Client: The target is an archaeal redoxin domain-containing protein. How does a binder cover a helical site where greasy side chains lie among charged and polar ones?

The target sequence: MALRIGQKVPDFALPDSDGKALSLDELTEQGSLLIAFFPFAFSGTCDKEMCTFRDGFGTLESSGSRLVGISVDSVYSLRAFSQTYGLQFPLLSDFNKKVTKLYGVLQDPWVGLSYKGVAKRSVFLVDKKGILRYRWVTDVPSEEPPYPEVMRAVQKLSP

The starting minibinder: SEDDREVAKVIRKLYRLAKKYRRQGLSNREIERKLEEVARKEFKDPEYIRKNMNRVYQIAKEVVSEESRNSREVMPFLFMIMFVLLRVFLPD

This is the structural model for those sequences.
């Protein structure tokens, strides 16, 4: 079921690429949080998306937003992904797909490989109180986020 | 179109200024403030920018890619310029 703008988003606690659990509350403690769900590490479009966020991340942080990536990959794959591309923001493993399902972005089946559940590429902006302020979801695996829309949503939450 | 050409012209100016200020050692925040002043002065049709931000993004991506000798610098400058334009023309 799709989350609605103005709704309090589902809580979560997920391991990062080092196995440390990070919670929604911790991630929103200092400000807003941009959550980027993606299908798989090392799958082409995901690499391009994460590198785009990496290169623009300094501007996002100066606007008061933190960034996390979430996929169904294991922490081990996410660690390699982060190291390969020098990502300076956490990648969280939703291996059991619970958070992906709660956010309404689980694609089952995954068309290309007949997998039973992968995160749709999506972006959620959550404010300090856990309220959803921006949502974008695609069913098209090769479609990148609309970066100007994402940037505008982040800018609107900045002082 | 004529609007697209005008946008491309100003984006090219902003990019060249951003690179100049980066070489002078200004911080990203300092560069952005200077570019905001230039953007306010140089863009004559704010409403076109507000209504066509996705098109402006595509034009900016093309311009920065054409001007850059190093593909690795494209996205950092593109994002800087786009945040400048968003702050000036879509502040709410």
């Amino acid at each position: 079921m799709a989350l609605r703008i103005g709704q309090k988003v589902p809580d979560f606690a997920l391991p990062d690429s080092d196995g440390k659990a990070l919670s929604l509350d911790e991630l929103t403690e200092q400000g807003s949080l941009l959550i980027a769900f993606f299908p798989f590490a090392f799958s082409g479009t995901c690499d391009k998306e994460m590198c785009t966020f990496r290169d623009g991340f300094g501007t996002l942080e100066s606007s008061g937003s933190r960034l996390v990536g979430i996929s169904v990959d294991s922490v081990y794959s996410l660690r390699a992904f982060s190291q390969t591309y020098g990502l300076q923001f956490p990648l969280l493993s939703d291996f059991n797909k619970k958070v992906t399902k709660l956010y309404g972005v689980l694609q089952d089946p995954w068309v290309g490989l007949s997998y039973k559940g992968v995160a749709k590429r999506s972006v959620f902006l959550v404010d300090k109180k856990g309220i959803l302020r921006y949502r974008w979801v695609t069913d098209v695996p090769s479609e990148e986020p609309p970066y100007p829309e994402v940037m505008r949503a982040v800018q609107k939450l900045s002082p | 179109s004529e609007d697209d050409r005008e946008v491309a012209k100003v984006i090219r100016k902003l990019y060249r200024l951003a690179k100049k200020y980066r070489r002078q050692g200004l911080s990203n925040r300092e560069i952005e403030r200077k570019l905001e002043e230039v953007a306010r002065k140089e863009f004559k049709d704010p409403e076109y920018i507000r209504k066509n931000m996705n098109r402006v993004y595509q034009i900016a991506k093309e311009v920065v890619s054409e001007e850059s000798r190093n593909s690795r610098e494209v996205m950092p400058f593109l994002f800087m310029i786009m945040f400048v334009l968003l702050r000036v023309f879509l502040p709410d």

Consultant: Initially, mostly with its fourth helix. All structures and binding changes here come from a computational model of the interface, not from measurement.

Client: The first round changes binder phenylalanine 79 to isoleucine, phenylalanine 83 to leucine and leucine 90 to serine. Both rings touch target Met151; the loop leucine meets target Arg152 and Gln155. Is binding sacrificed?

Consultant: Yes, predicted strength falls sharply, with no reliable pose. Smaller side chains probably cover the site poorly.

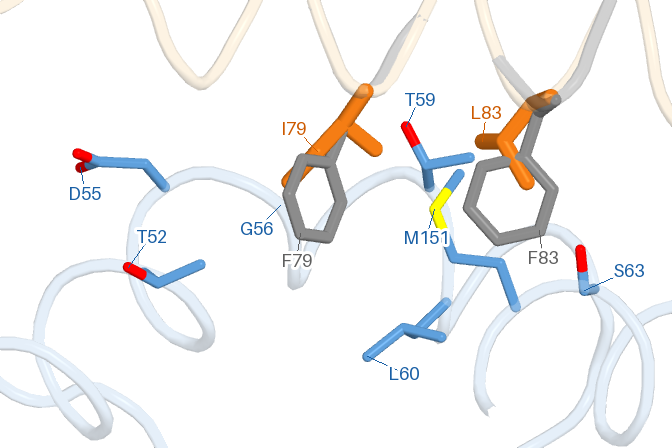
Phenylalanines 79 to isoleucine and 83 to leucine, overlaid on the earlier pose, with old side chains gray, new ones orange and target residues, including Met151, blue. Each close-up shows one of several predicted models, with close polar atoms joined by dashes; the text goes by what most predictions agree on, which may be fewer bonds.

Client: Your verdict on glutamate 32 to aspartate, phenylalanine 83 to aspartate and aspartate 92 to isoleucine? Glu32 lacks steady contact, Phe83 covers target Thr59, Leu60 and Met151, and Asp92 grazes target Arg152 and Lys156.

Consultant: A major predicted hindrance. Docking becomes uncertain, plausibly because burying a carboxylate is costly.

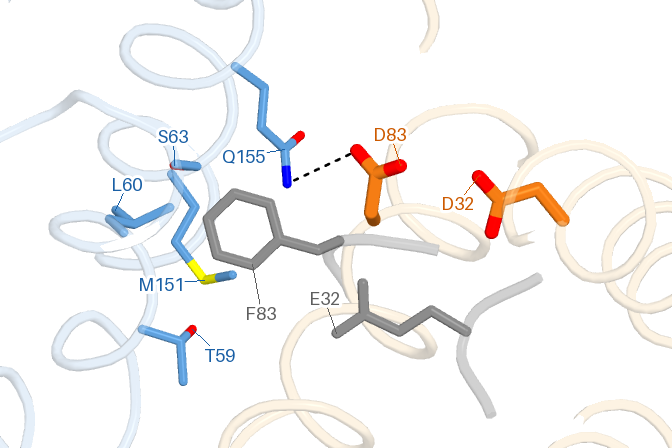
Phenylalanine 83 and glutamate 32 to aspartate, with target Leu60 and Met151.

Client: Categorise asparagine 54, phenylalanine 83 and aspartate 92 all changed to leucine. Asn54, on helix three, brushes target Pro148.

Consultant: Strongly affinity-reducing in the model, without a dependable placement. Leucine may lack the ring's reach at 83.

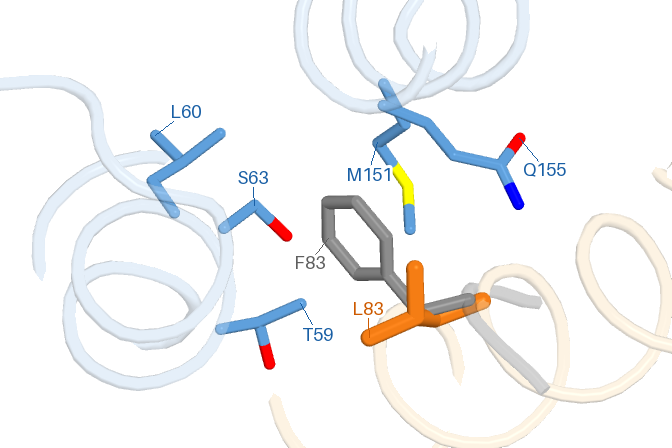
Phenylalanine 83 to leucine, beside target Thr59, Leu60 and Met151.

Client: Does methionine 82 to tyrosine, with proline 91 to leucine, strengthen binding? Met82 rests on target Met151; Pro91 skims target Gln155.

Consultant: No, predicted binding is much weaker and the pose unresolved. A rigid ring may not fit where methionine bends.

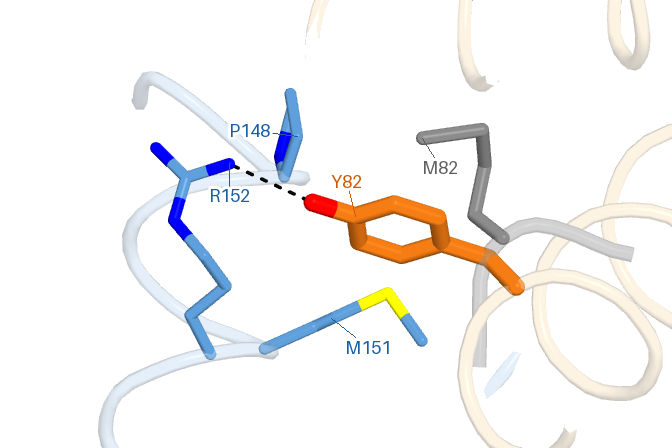
Methionine 82 to tyrosine, near target Pro148 and Met151.

Client: Your estimate for proline 76 to lysine and phenylalanine 79 to histidine? Pro76 touches target Asp55; Phe79 covers target Thr52, Gly56 and Met151.

Consultant: Binding weakens greatly, by this prediction, and no clear pose emerges. Histidine may be too polar here.

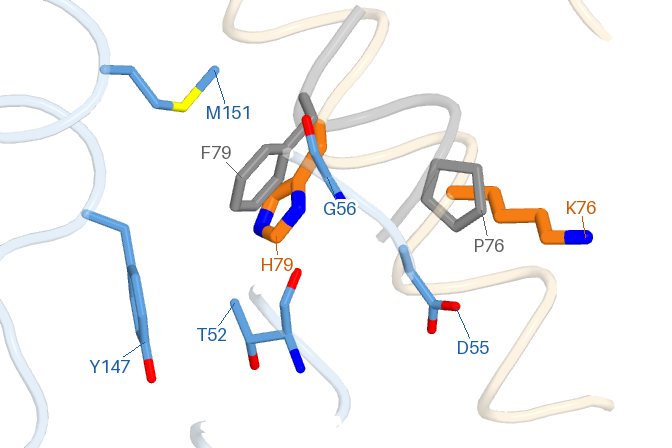
Proline 76 to lysine and phenylalanine 79 to histidine, near target Asp55 and Gly56.

Client: Is affinity gained or lost with asparagine 54 to tyrosine, phenylalanine 83 to glutamine and leucine 86 to methionine? Leu86 lies against target Met151 and Arg152.

Consultant: Much is lost in the model, along with any trustworthy pose. Losing the ring at 83 is again a suspect, though never isolated.

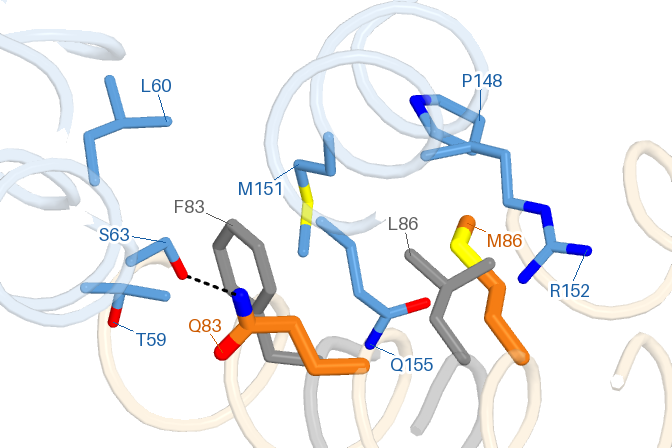
Phenylalanine 83 to glutamine and leucine 86 to methionine, near target Leu60 and Met151.

Client: Do glutamate 42 to glutamine, serine 68 to aspartate and leucine 86 to tyrosine sacrifice strength? Only the leucine steadily touches the target.

Consultant: Yes, predicted strength drops, and placement is uncertain. Tyrosine could crowd the target helix.

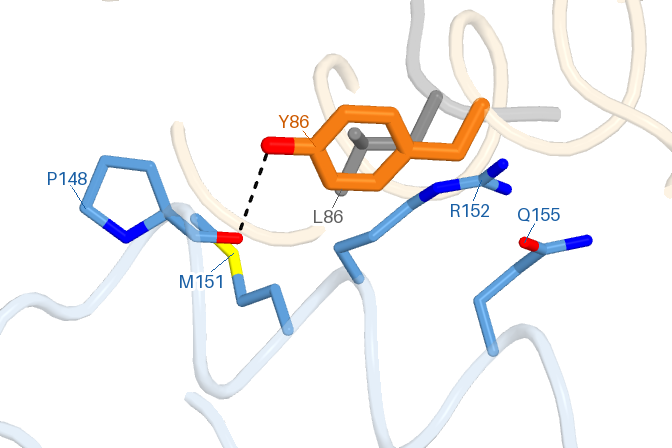
Leucine 86 to tyrosine, beside target Met151 and Arg152.

Client: Help or hindrance: proline 76 to lysine, by target Asp55, with leucine 86 to valine, by target Met151?

Consultant: A predicted hindrance. No settled pose supports a lysine salt bridge, and valine may be too short.

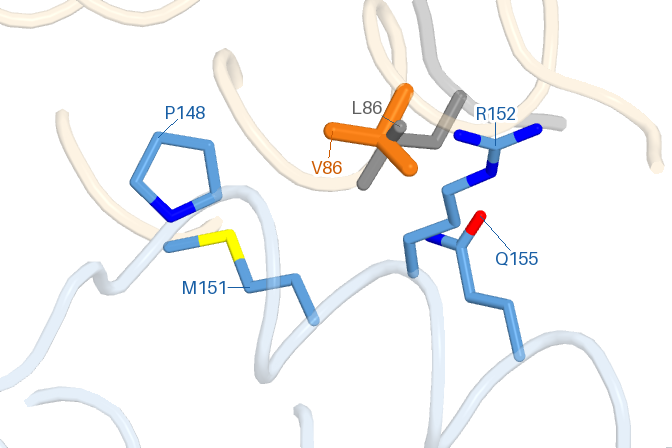
Leucine 86 to valine, facing target Met151 and Arg152.

Client: Categorise phenylalanine 79 to tyrosine, arginine 87 to asparagine and proline 91 to histidine. The ring sits over target Gly56; the others graze target Gln155.

Consultant: Sharply affinity-reducing, as computed, with no convincing pose. Tyrosine might bury its hydroxyl without a partner.

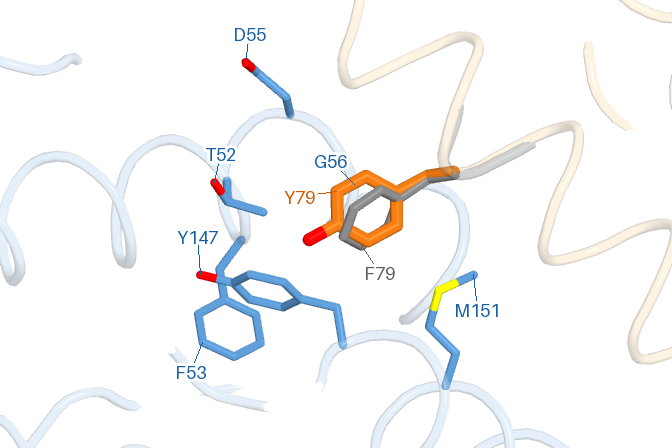
Phenylalanine 79 to tyrosine, overlaid on the earlier pose near target Thr52 and Gly56.

Client: Still from the starting design, do tyrosine 57 to tryptophan, phenylalanine 79 to tryptophan and arginine 87 to lysine strengthen binding? Tyr57, on helix three, touches target Tyr147 and Pro148.

Consultant: Yes, predicted binding strengthens greatly, and all three enter the running best. Binder Trp79 hydrogen-bonds to target Thr52's backbone and adds target Phe53, Thr59 and Leu60 to its packing. Binder Trp57 additionally reaches target Thr52 and Met151, while binder Lys87 stays peripheral. The larger rings probably fill the site better, and indole offers an NH donor that phenylalanine lacks.

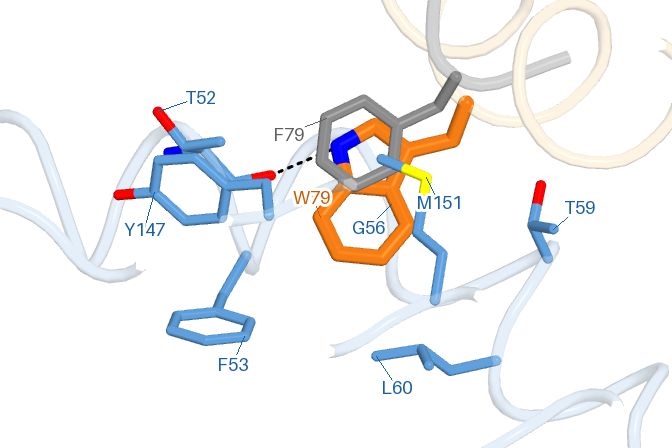
Phenylalanine 79 to tryptophan, among target Thr52, Phe53, Leu60 and Met151.

Client: Your estimate for isoleucine 49 to valine, off the interface, with tryptophan 79 to phenylalanine, at target Thr52?

Consultant: Much weaker, by this prediction. The hydrogen bond disappears, and binder Trp57 loses target Thr52 and Met151, suggesting that the tryptophans seat together.

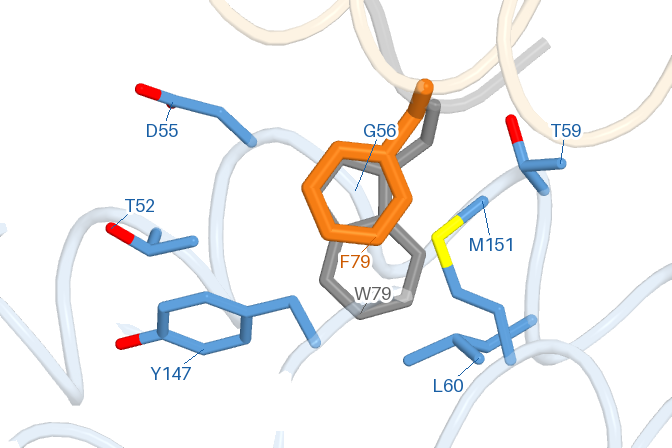
Tryptophan 79 to phenylalanine, near target Thr52 and Met151.

Client: Tell me how affinity moves with asparagine 28 to aspartate, tryptophan 79 to phenylalanine and leucine 86 to isoleucine. Asn28 lacks steady contact; Leu86 now touches target Pro148 and Met151.

Consultant: Predicted affinity falls. Binder Ile86 adds target Arg152 and Gln155, but that apparently cannot offset the missing indole hydrogen bond and the reduced packing of binder Trp57.

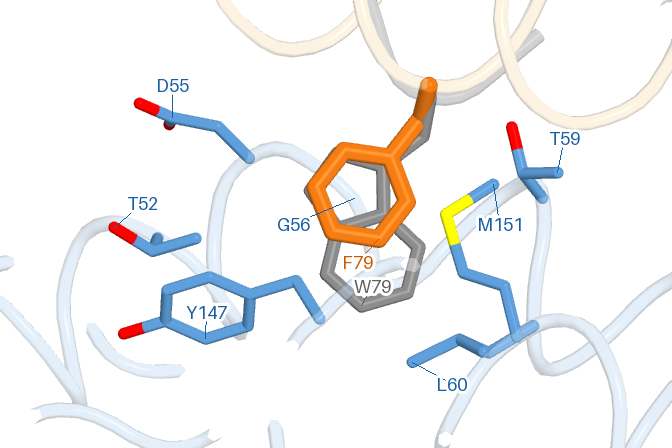
Tryptophan 79 to phenylalanine, beside target Thr59 and Leu60.

Client: Do asparagine 54 to valine, lysine 87 to serine and aspartate 92 to glutamine sacrifice strength? The first two brush target Pro148 and Gln155 respectively; Asp92 has a backbone hydrogen bond with target Lys156.

Consultant: Yes, heavily, in the model. Binder Ser87 gains a hydrogen bond to target Gln155, but the terminal bond goes and binder Val54 has no steady contact. These small shifts hardly explain so large a loss.

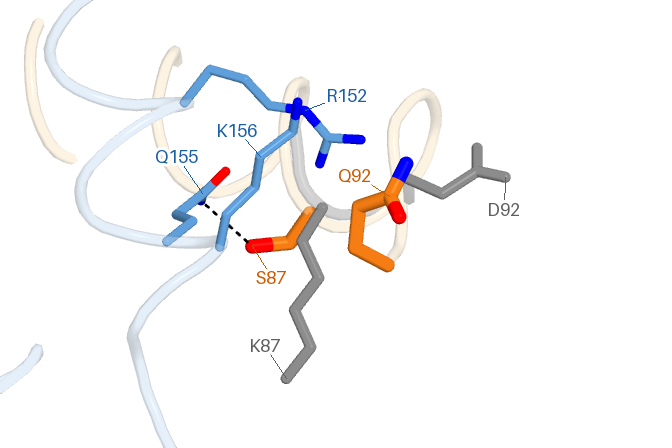
Aspartate 92 to glutamine and lysine 87 to serine, near target Gln155 and Lys156.

Client: Your verdict on methionine 75 to tyrosine and methionine 82 to leucine? Met75 skims target Asp55; Met82 presses on target Met151.

Consultant: A large predicted hindrance. Binder Tyr75 finds no steady partner, and although binder Leu82 touches target Pro148 and Met151, binder Trp57 loses that methionine. Branching at 82 may disturb neighbouring packing.

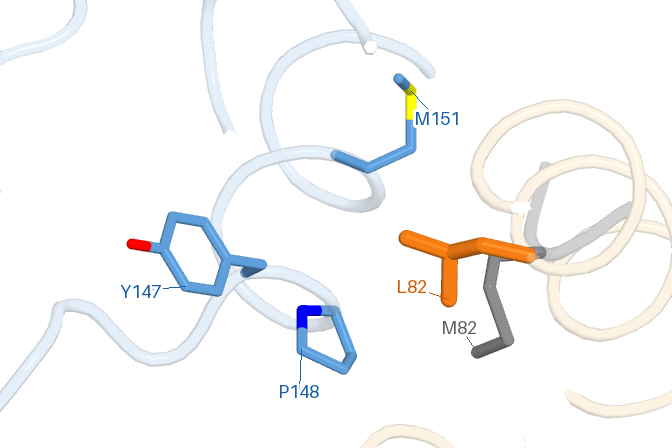
Methionine 82 to leucine, near target Tyr147, Pro148 and Met151.

Client: Categorise isoleucine 49 to valine with valine 63 to alanine, both on helix three without steady target contact.

Consultant: Affinity-enhancing, as predicted, so both join the running best. Neither engages the target, though binder Arg72 now leans on target Arg54. The helices might settle differently, but the contacts leave the cause open.

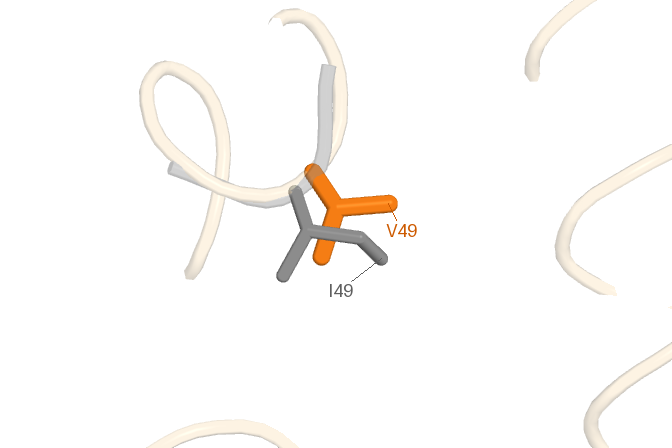
Isoleucine 49 to valine, with no target residue close enough to draw.

Client: Does tryptophan 79 to leucine, with lysine 87 to asparagine, strengthen binding? The indole still bonds to target Thr52; the lysine grazes target Gln155.

Consultant: No, predicted binding is far weaker, with no reliable pose. The likely reason is that leucine supplies neither the broad ring nor the donor.

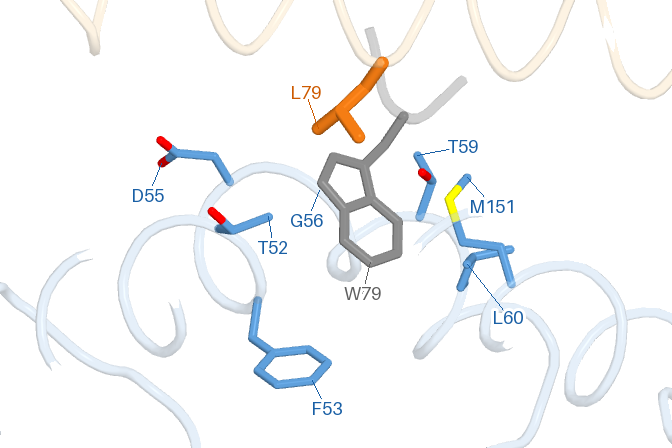
Tryptophan 79 to leucine, among target Thr52, Phe53 and Met151.

Client: Which design comes out best?

Consultant: The one carrying Val49, Trp57, Ala63, Trp79 and Lys87, with a confidently modelled interface and far better predicted binding than the start.

Its sequence: SEDDREVAKVIRKLYRLAKKYRRQGLSNREIERKLEEVARKEFKDPEYVRKNMNRVWQIAKEAVSEESRNSREVMPFLWMIMFVLLKVFLPD

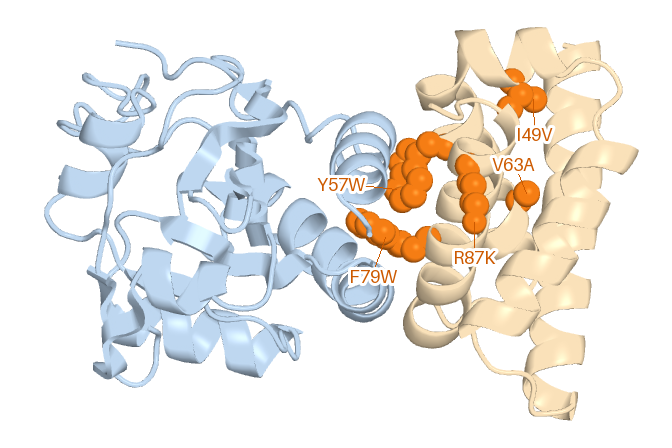
The final complex, target pale blue and binder pale orange, with side chains that differ from the start as orange spheres.

Client: What does this target want from a binder?

Consultant: The predictions favor broad hydrophobic cover around target Met151. On the binder, that means tryptophan at 79, lying over target Gly56 and bonding to target Thr52's backbone, and tryptophan at 57, against target Tyr147 and Pro148. Flexible Met82, aromatic Phe83 and aliphatic Leu86 complete the binder's patch. At the rim, binder Leu90 meets target Arg152, and binder Arg72 forms a salt bridge with target Asp55, despite the like charge of target Arg54 nearby.

They disfavor smaller residues at 79, smaller or polar ones at 83, and the replacements tried at 82 and 86. Because every round combines changes, each single-position preference remains an inference.